The starting design was an antibody Fv set against a helical face of the iron donor protein CyaY, from unclassified Acidobacteriota. No experimental measurements were used, so every structure and binding effect here is a computational prediction. Residues are numbered sequentially along each chain, not by an antibody convention.

Target: MTEQQFRLEAGRALGEALRALVPLAERRGFDLDLQDGVLQLVFDSPAPAKFVASPHGPARQIWISALGRTYRLAWNAEASAFALEGEALPALLERLTLDFLDRHPG

Starting design: VH: QVQLVQSGAEVKKPGSSVKVSCKASGGNFRKYGYSWVRQAPGQGLEWMGGIEPKYGLINYAQKFQGRVTITADESTSTAYMELSSLRSEDTAVYYCARDHLIEHALDFWGQGTLVTVSS VL: DIVMTQSPDSLAVSLGERATINCKSSQSLYFSLQGKNLLAWYQQKPGQPPKLLIYWASTRASGVPDRFSGSGSGTDFTLTISSLQAEDVAVYYCQQSVRLLWTFGQGTKVEIK

The predicted pose of the binder on its target:
């Protein structure tokens, strides 16, 4: 995938992920922010935390930083999605979010 | 209730620009997205782009990339679309429509703005 | 981009009869995070802006008569008008919102036979 194709698909994927997560954010009460191509999920509860998803041009990947770990999502042309082990960006962010929110909710 | 009121019809020369406004009322402006959809005479609907003011997310259809600029002013609850380098094939009715971010549908539409491009 | 193809391009139906409009997408519209197909139907009467009829493939928007129903999943969707009324003369559009370049079908014109 070319640099130009990567910029277009990464921007699209991050915007789609934000839009996909709006219902969860409203239901569970966390913030979404997409600034300069960097998607952030910001939590106050159960504890202060931030998940960051951003494009990594050299690797042609989207990288997620969450809970002390990094997840590196490569482009899957057949699925037209950035994915890690078959899990696309929106689904992975949802799973990480629910795992975090369900750890001692309250 | 919810209303989207657009600016009036415009007649433009080729090579110029047009900026159409869309004032939203009856709801929380930040809670929704705003899309621009055009319809040439006798033709179907064509999505041009949209903005989600709360998130600063702006997307353009590839066909219009480089010619269209979509902005929003939260203080006036107004979305804007500017189309530059106008050509005769840009003659169309331009609609703004409110994007419901949970339903994923355009739930309210403005009255439309006729833009006529002629020499 | 997801291509949306409607059939037929035009349809003439007698008053009180059933009108059926098909919409096919080039990719699945199923959105697993919400468990919904992100397919909407719009009605555009002559000289008016479009109006939302159906969202999530099968949910009627507020104020839409129950003679309008949507069905289908994945790539194949249907709008049904169970008993066509004179005020239903319009062009109908399907639209996908699963990929960020929102795309419409080409439209189906419904007329009284």
């Amino acid at each position: 995938m070319t640099e130009q194709q990567f910029r277009l698909e990464a921007g699209r994927a991050l915007g789609e992920a934000l839009r996909a997560l709006v219902p969860l954010a409203e239901r569970r009460g966390f913030d979404l922010d997409l600034q300069d191509g960097v998607l952030q999920l910001v939590f106050d509860s159960p504890a202060p935390a931030k998940f960051v998803a951003s494009p990594h041009g050299p690797a042609r990947q989207i990288w997620i930083s969450a809970l002390g770990r990094t997840y590196r999502l490569a482009w899957n042309a057949e699925a037209s999605a950035f994915a890690l082990e078959g899990e696309a960006l929106p689904a992975l962010l949802e799973r990480l979010t629910l795992d975090f929110l369900d750890r001692h909710p309250g | 209730q919810v209303q989207l009121v657009q600016s009036g019809a415009e007649v433009k020369k080729p090579g110029s620009s047009v900026k159409v406004s869309c004032k939203a009322s009856g709801g929380n402006f930040r809670k929704y997205g705003y899309s621009w959809v055009r319809q040439a005479p006798g033709q179907g609907l064509e999505w041009m782009g949209g903005i989600e003011p709360k998130y600063g997310l702006i997307n353009y259809a590839q066909k219009f990339q480089g010619r269209v600029t979509i902005t929003a002013d939260e203080s006036t609850s107004t979305a804007y679309m500017e189309l530059s380098s106008l050509r005769s094939e840009d003659t169309a009715v331009y609609y703004c429509a409110r994007d419901h971010l949970i339903e994923h549908a355009l739930d309210f539409w403005g009255q439309g703005t006729l833009v006529t491009v002629s020499s | 981009d997801i291509v949306m193809t409607q059939s037929p391009d035009s349809l003439a139906v007698s008053l009180g009869e059933r009108a059926t409009i098909n919409c096919k997408s080039s990719q699945s519209l199923y959105f697993s995070l919400q468990g919904k197909n992100l397919l909407a139907w719009y009605q555009q009467k002559p000289g008016q802006p479009p109006k939302l009829l159906i969202y999530w493939a099968s949910t009627r928007a507020s104020g839409v008569p129950d003679r309008f129903s949507g069905s289908g999943s994945g790539t194949d969707f249907t709008l049904t008008i169970s008993s066509l009324q004179a005020e239903d003369v319009a062009v109908y559009y399907c639209q996908q919102s699963v990929r960020l370049l929102w795309t419409f079908g080409q439209g189906t014109k419904v007329e009284i036979k």

The Fv gathered around target Arg19. Heavy-chain Glu52 and Asp99 formed salt bridges with it, heavy-chain His104 hydrogen-bonded to it, and light-chain Trp102 lay against it. Nearby, heavy-chain Tyr55 covered target Leu18, Val22 and Leu32, while heavy-chain Leu57 and Ile102 rested on target Gly15 and Pro23, respectively.

Light-chain Phe31 and Leu33 met target Ala20, with Leu33 also reaching Pro90, Ala91 and Glu94. Light-chain Arg99 paired with target Glu9 and Glu16 but sat near the similarly charged Arg12, and the backbone of light-chain Leu100 hydrogen-bonded to Glu16. This design was the first incumbent, the best so far, from which each mutant was made and against which it was judged.

## Mutant 1

Under heavy-chain H100K+L106F, predicted binding to the target was far worse. In CDR-H3, His100 had only grazed target Arg19, and Leu106 had made no lasting contact. The mutant could not be placed on the target with confidence. Lysine may have been repelled by the arginine, or phenylalanine may have disturbed the loop, but the contacts did not settle this.

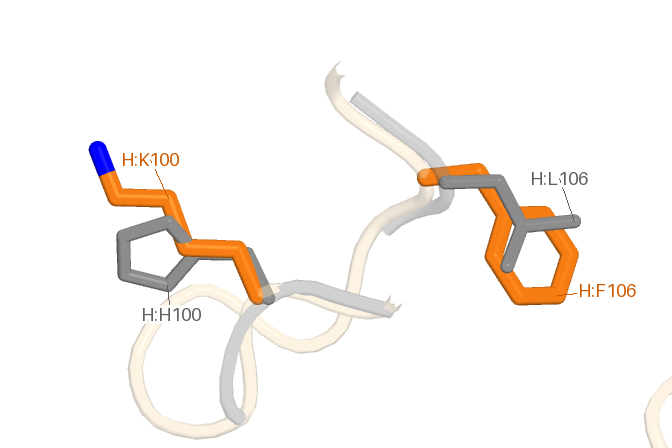
Heavy-chain H100K+L106F, with no target residue near enough to draw; close-ups show old side chains in gray, new ones in orange and target residues in blue. These views use one predicted model apiece and draw its polar contacts as dashes; a bond that most other predictions lack is treated as absent in the text.

## Mutant 2

Heavy-chain L57V + light-chain S97R brought a large predicted loss in complex formation. Leu57, in CDR-H2, had lain over target Gly15, whereas Ser97, in CDR-L3, had no consistent partner. No reliable binding arrangement emerged. Valine has less reach than leucine and arginine adds bulk and charge, so either could have been responsible.

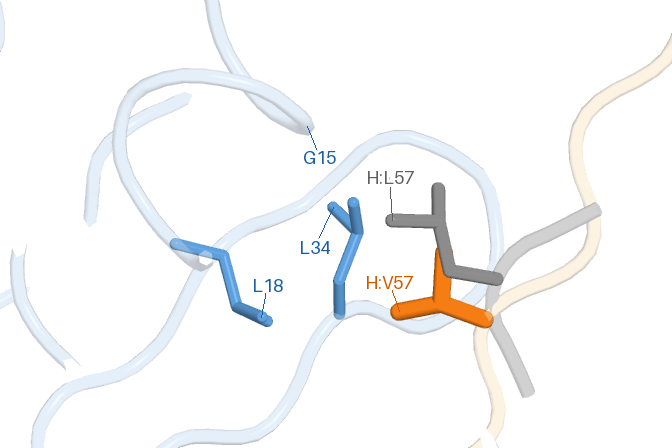
Heavy-chain L57V beside target Gly15, Leu18 and Leu34.

## Mutant 3

Against the target, heavy-chain Y55T made for a far worse predicted binder. The tyrosine ring in CDR-H2 had spanned the hydrophobic patch of target Leu18, Val22 and Leu32. With threonine, the position of the Fv became uncertain. This single change suggested that a small, polar side chain could not cover enough of the patch.

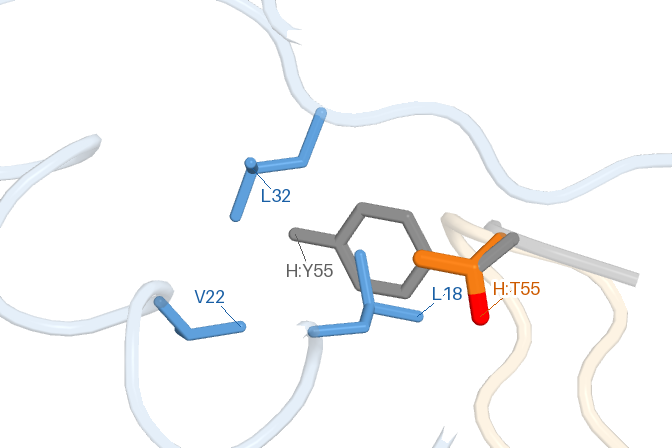
Heavy-chain Y55T with target Leu18, Val22 and Leu32.

## Mutant 4

The heavy-chain E52M + light-chain R99N variant was predicted to bind far more strongly than the incumbent. Met52 gave up the CDR-H2 salt bridge to target Arg19 and lightly brushed Leu18, Arg19 and Val22. Asn99, in CDR-L3, lost the bridges to target Glu9 and Glu16, keeping faint contact with Glu16, but also escaped the repulsion from Arg12. The hydrogen bond from light-chain Leu100 and the contact between light-chain Trp102 and Arg19 disappeared too.

Burying a charge means stripping away its water, a cost that salt bridges do not always repay. That, or relief of the repulsion, might explain the gain, though neither change was tested alone. Both were carried forward in the new incumbent.

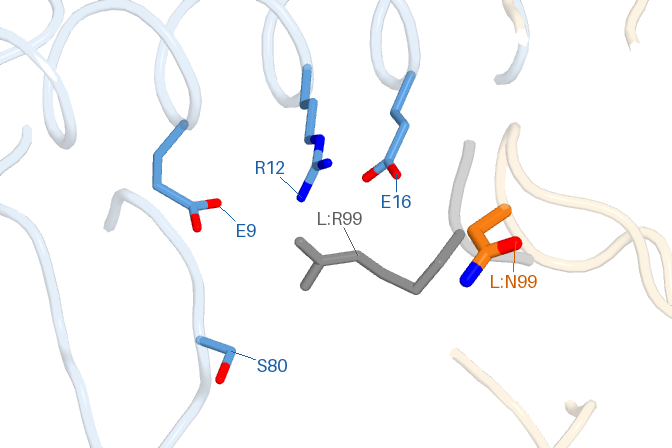
Light-chain R99N near target Glu9, Arg12, Glu16 and Ser80.

## Mutant 5

With heavy-chain Y55V, predicted binding was worse. Valine kept hold of target Leu18 but let go of Val22 and Leu32, and heavy-chain Met52 settled more firmly against Leu18. Since valine is nonpolar, this result and the earlier threonine together pointed to size and reach as what position 55 needed. Tyr55 stayed.

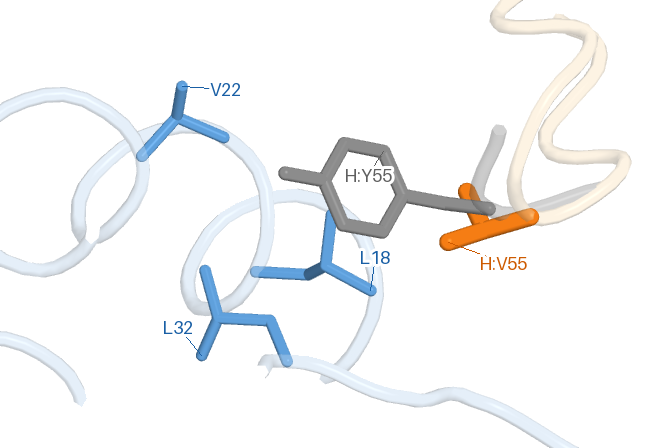
Heavy-chain Y55V facing target Leu18, Val22 and Leu32.

## Mutant 6

For heavy-chain L57K + light-chain F31L, the computed consequence was a loss of binding. Lys57 left target Gly15 for Leu34, and the smaller Leu31 in CDR-L1 scarcely reached target Ala20. Light-chain Leu33 picked up target Leu21 and light-chain Trp102 returned to Arg19, without making up the difference. Glycine and alanine leave shallow surfaces, which the original side chains probably covered better.

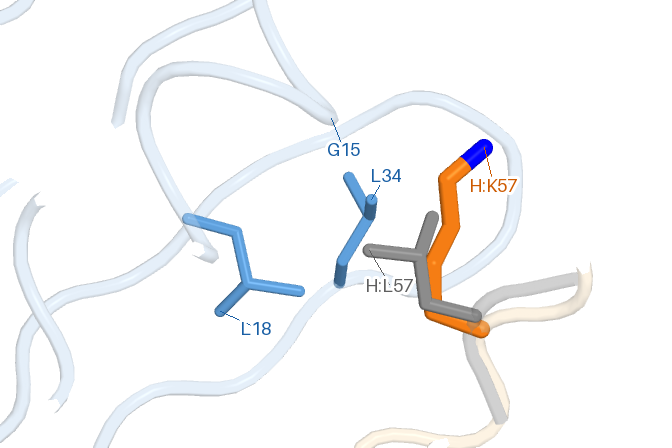
Heavy-chain L57K with target Gly15, Leu18 and Leu34.

## Mutant 7

Light-chain L33K+Q34S, both in CDR-L1, made for a much poorer binder in the prediction. Lys33 touched target Ala20, Pro90 and Glu94 just as leucine had, with no salt bridge to the glutamate. Ser34 lost the contact that glutamine had made with target Pro23. An unpaired charge on a largely nonpolar surface and the uncovered proline were both plausible costs.

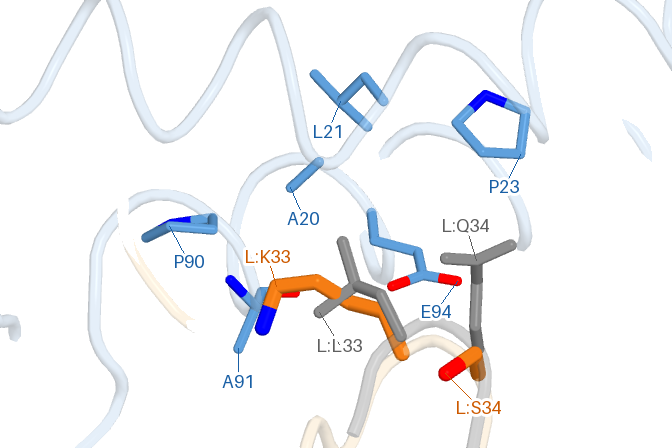
Light-chain L33K+Q34S among target Ala20, Leu21, Pro23, Pro90, Ala91 and Glu94.

## Mutant 8

The heavy-chain M52Y + light-chain Q34H variant was expected to bind far more weakly than the incumbent. Where methionine had made only glancing contacts, Tyr52 pressed against target Arg19 and hydrogen-bonded to it. His34 kept target Pro23 and added a hydrogen bond to the Ala20 backbone. Heavy-chain Tyr55 also bonded to target Glu26, while light-chain Leu33 and Trp102 gained Ala91 and Arg19, respectively. These contacts did not explain the loss: an interface can look busier without being better.

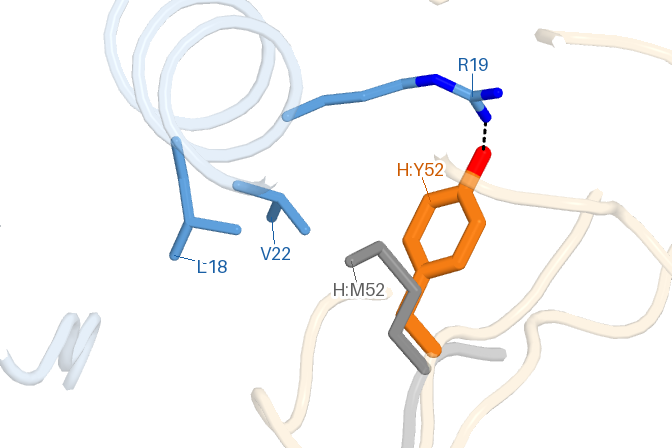
Heavy-chain M52Y beside target Leu18, Arg19 and Val22.

## Mutant 9

Under light-chain L33I+L100T, modelled binding was worse. Ile33 preserved the contacts with target Ala20, Pro90 and Glu94. In CDR-L3, however, Leu100 had stretched across target Gly15, Glu16 and Arg19, and threonine reached only Glu16. That shrinking footprint was the more visible explanation, although the different branching of isoleucine could also have mattered.

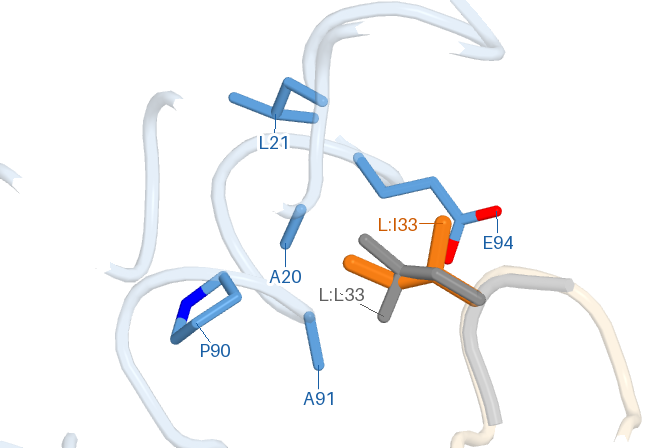
Light-chain L33I with target Ala20, Leu21, Pro90, Ala91 and Glu94.

## Mutant 10

Heavy-chain H104F + light-chain Q34E produced a predicted gain in complex formation. In CDR-H3, Phe104 traded histidine's hydrogen bond to target Arg19 for close contact with both Arg19 and Pro23. Heavy-chain Leu101 now lay against Arg19 and hydrogen-bonded to it through its backbone. Glu34 retained Pro23 and formed a salt bridge with target Arg27, despite coming near the negative Glu94.

An aromatic ring suits both a proline ring and the long arginine side chain, and the new acid had a positive partner. Either may have helped, and both changes passed into the new incumbent.

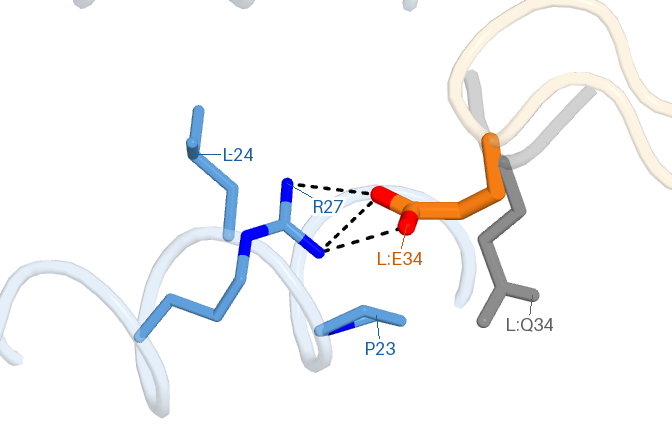
Light-chain Q34E next to target Pro23, Leu24 and Arg27.

## Mutant 11

Against the target, light-chain W102L made for a better predicted binder. Neither the incumbent's tryptophan nor the new leucine at this CDR-L3 position touched the target consistently, and the salt bridge from heavy-chain Asp99 to target Arg19 was lost. The contacts offered no direct explanation, though a smaller side chain may have let neighbouring loops settle. This mutant became the incumbent.

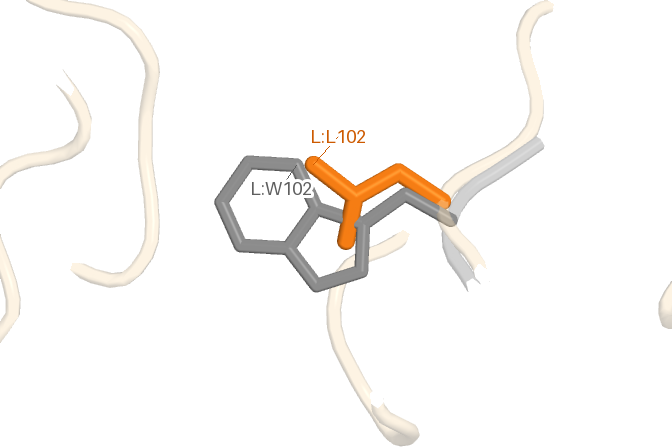
Light-chain W102L, with no target residue close enough to be drawn.

## Mutant 12

The heavy-chain Y55L + light-chain E34K variant was a far weaker predicted binder than the incumbent. Leu55 held target Leu18 and Val22 and gained Arg19, but fell short of Leu32; heavy-chain Leu57 also came against Leu18. Lys34 lost target Pro23 and replaced the salt bridge to Arg27 with a positive charge facing another. Both the reduced reach and the charge reversal could have contributed.

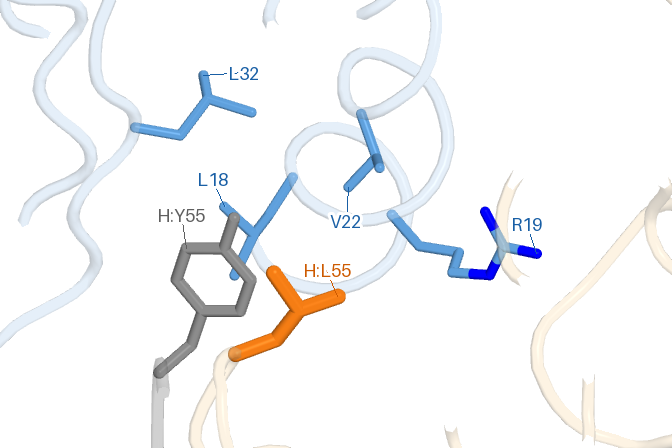
Heavy-chain Y55L with target Leu18, Arg19, Val22 and Leu32.

## Mutant 13

With heavy-chain Y55L+F104L, binding was computed to be much worse. The change removed the ring over target Leu18, Val22 and Leu32 along with the ring over Arg19 and Pro23, and no dependable pose was found. Leucine kept both positions hydrophobic, so the loss suggested that breadth or shape mattered at one or both.

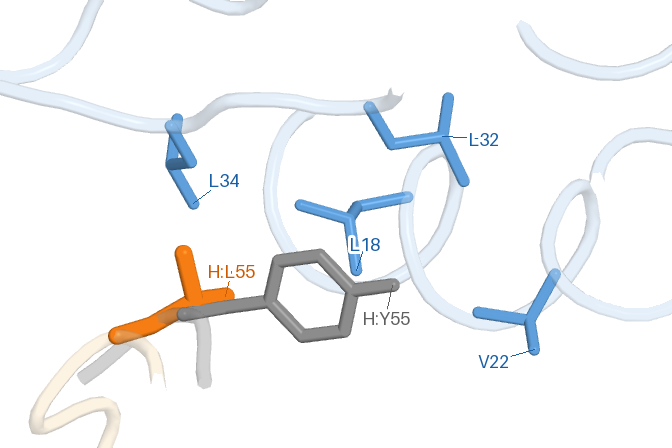
Heavy-chain Y55L, laid onto the earlier design's pose, with target Leu18, Val22, Leu32 and Leu34.

## Mutant 14

The predicted consequence of heavy-chain F104E was a large loss of binding. Glu104 still touched target Pro23 and formed a salt bridge with Arg19. Heavy-chain Asp99 regained its own bridge to Arg19, and heavy-chain Lys54 paired with target Glu26. Meanwhile, heavy-chain Leu101 shifted its packing from Arg19 to Val22, heavy-chain Leu57 left Gly15, and light-chain Leu33 left Ala20. This single change suggested that extra charge pairs were a poor exchange for the ring and the nonpolar fit around it.

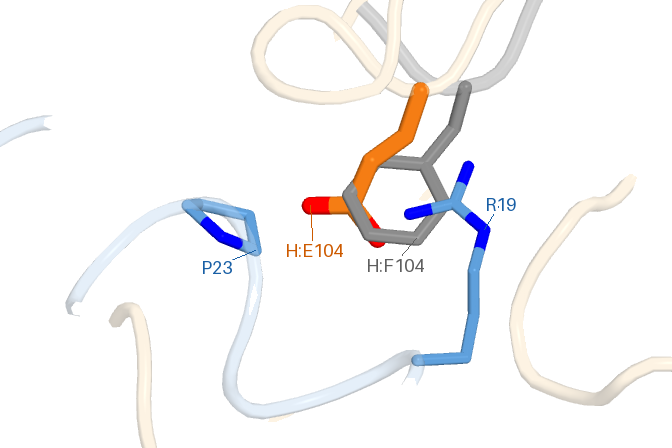
Heavy-chain F104E beside target Arg19 and Pro23.

## Mutant 15

Heavy-chain L101F + light-chain E34Y made for a far worse binder in the model. In CDR-H3, Phe101 turned to target Val22, abandoning leucine's packing and backbone hydrogen bond with Arg19. Tyr34 kept target Pro23 and hydrogen-bonded to the backbone at Ala20 and Leu24, but lost the bridge to Arg27. The backbone of light-chain Ser97 bonded to Arg19, and heavy-chain Ile102 lost Glu26. The new interactions apparently did not compensate for those displaced.

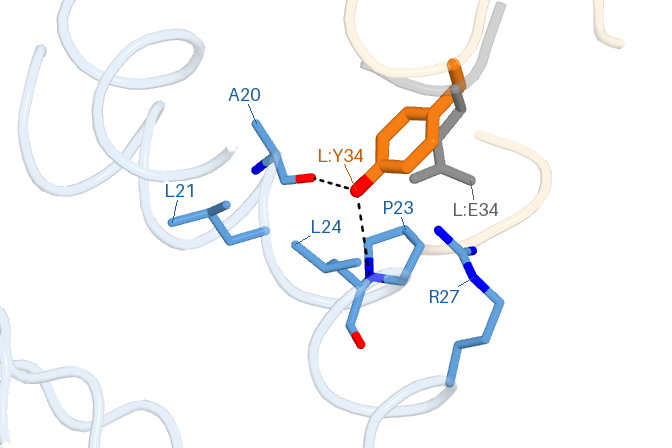
Light-chain E34Y with target Ala20, Leu21, Pro23, Leu24 and Arg27.

## Mutant 16

The heavy-chain I102T variant was about the same as the incumbent in predicted binding. Isoleucine at this CDR-H3 position had touched target Val22, Pro23 and Glu26, whereas threonine kept only Pro23. The contacts with Val22 and Glu26 therefore seemed to contribute little here. With no gain, Ile102 was retained.

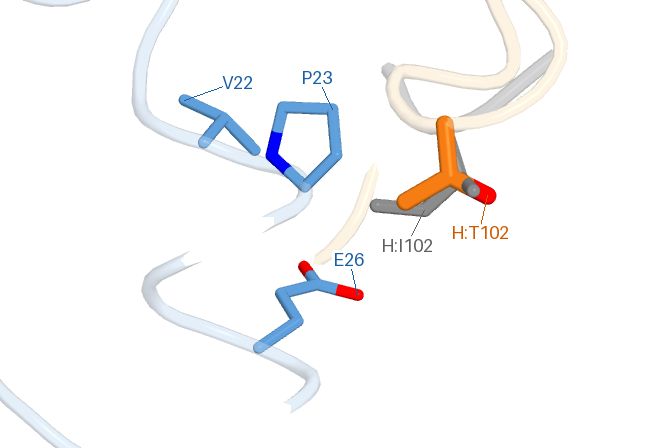
Heavy-chain I102T near target Val22, Pro23 and Glu26.

## Mutant 17

Under heavy-chain H100W+F104D, predicted binding was far worse. Trp100 lost even histidine's slight contact with target Arg19. Asp104 formed a salt bridge with Arg19, as did heavy-chain Asp99, but no longer covered Pro23. Heavy-chain Ile102 also left Pro23, and light-chain Glu34 moved away from both Arg27 and Glu94. The result echoed the glutamate at position 104, although the tryptophan may have shared responsibility.

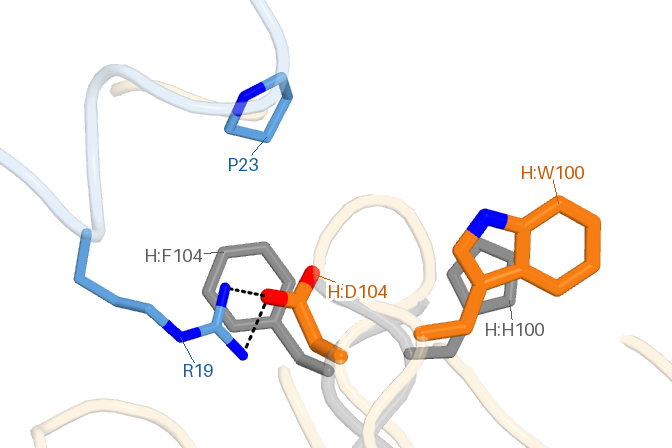
Heavy-chain H100W+F104D with target Arg19 and Pro23.

## The resulting design

The best design overall was mutant 11, carrying heavy-chain E52M+H104F and light-chain Q34E+R99N+W102L. It was predicted to bind far better than the start, with a confidently modelled interface.

Final design: VH: QVQLVQSGAEVKKPGSSVKVSCKASGGNFRKYGYSWVRQAPGQGLEWMGGIMPKYGLINYAQKFQGRVTITADESTSTAYMELSSLRSEDTAVYYCARDHLIEFALDFWGQGTLVTVSS VL: DIVMTQSPDSLAVSLGERATINCKSSQSLYFSLEGKNLLAWYQQKPGQPPKLLIYWASTRASGVPDRFSGSGSGTDFTLTISSLQAEDVAVYYCQQSVNLLLTFGQGTKVEIK

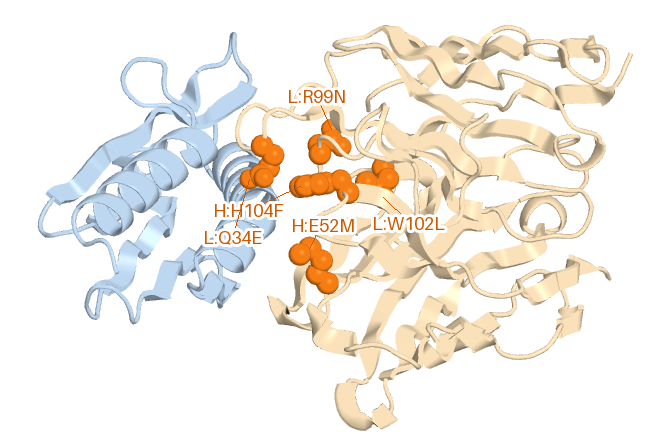
The whole final complex, with the target in pale blue, the binder in pale orange and side chains that differ from the start as orange spheres.

## What the target wanted

The predictions favored broad, mostly nonpolar coverage of the target helix from Gly15 to Pro23. The clearest preferences were for aromatic rings at heavy-chain Tyr55, over target Leu18, Val22 and Leu32, and heavy-chain Phe104, over Arg19 and Pro23. In the best design, Arg19 was held by that phenylalanine, heavy-chain Met52 and Leu101, and light-chain Leu100, with a backbone hydrogen bond from Leu101 and no salt bridge.

Paired changes gave less certain support for leucine at heavy-chain 57 over target Gly15, for light-chain Phe31 and Leu33 over Ala20, and for an acid at light-chain 34 facing Arg27. Neutral asparagine at light-chain 99 likewise arrived as part of a pair. Leucine was favored over tryptophan at light-chain 102, and heavy-chain 102 tolerated threonine.

The predictions argued against shrinking heavy-chain 55, putting an acid at heavy-chain 104 and, more tentatively, placing positive charges near target Arg12 or Arg27. Added salt bridges and hydrogen bonds were no guarantee of better predicted binding, especially when they came at the expense of nonpolar contact.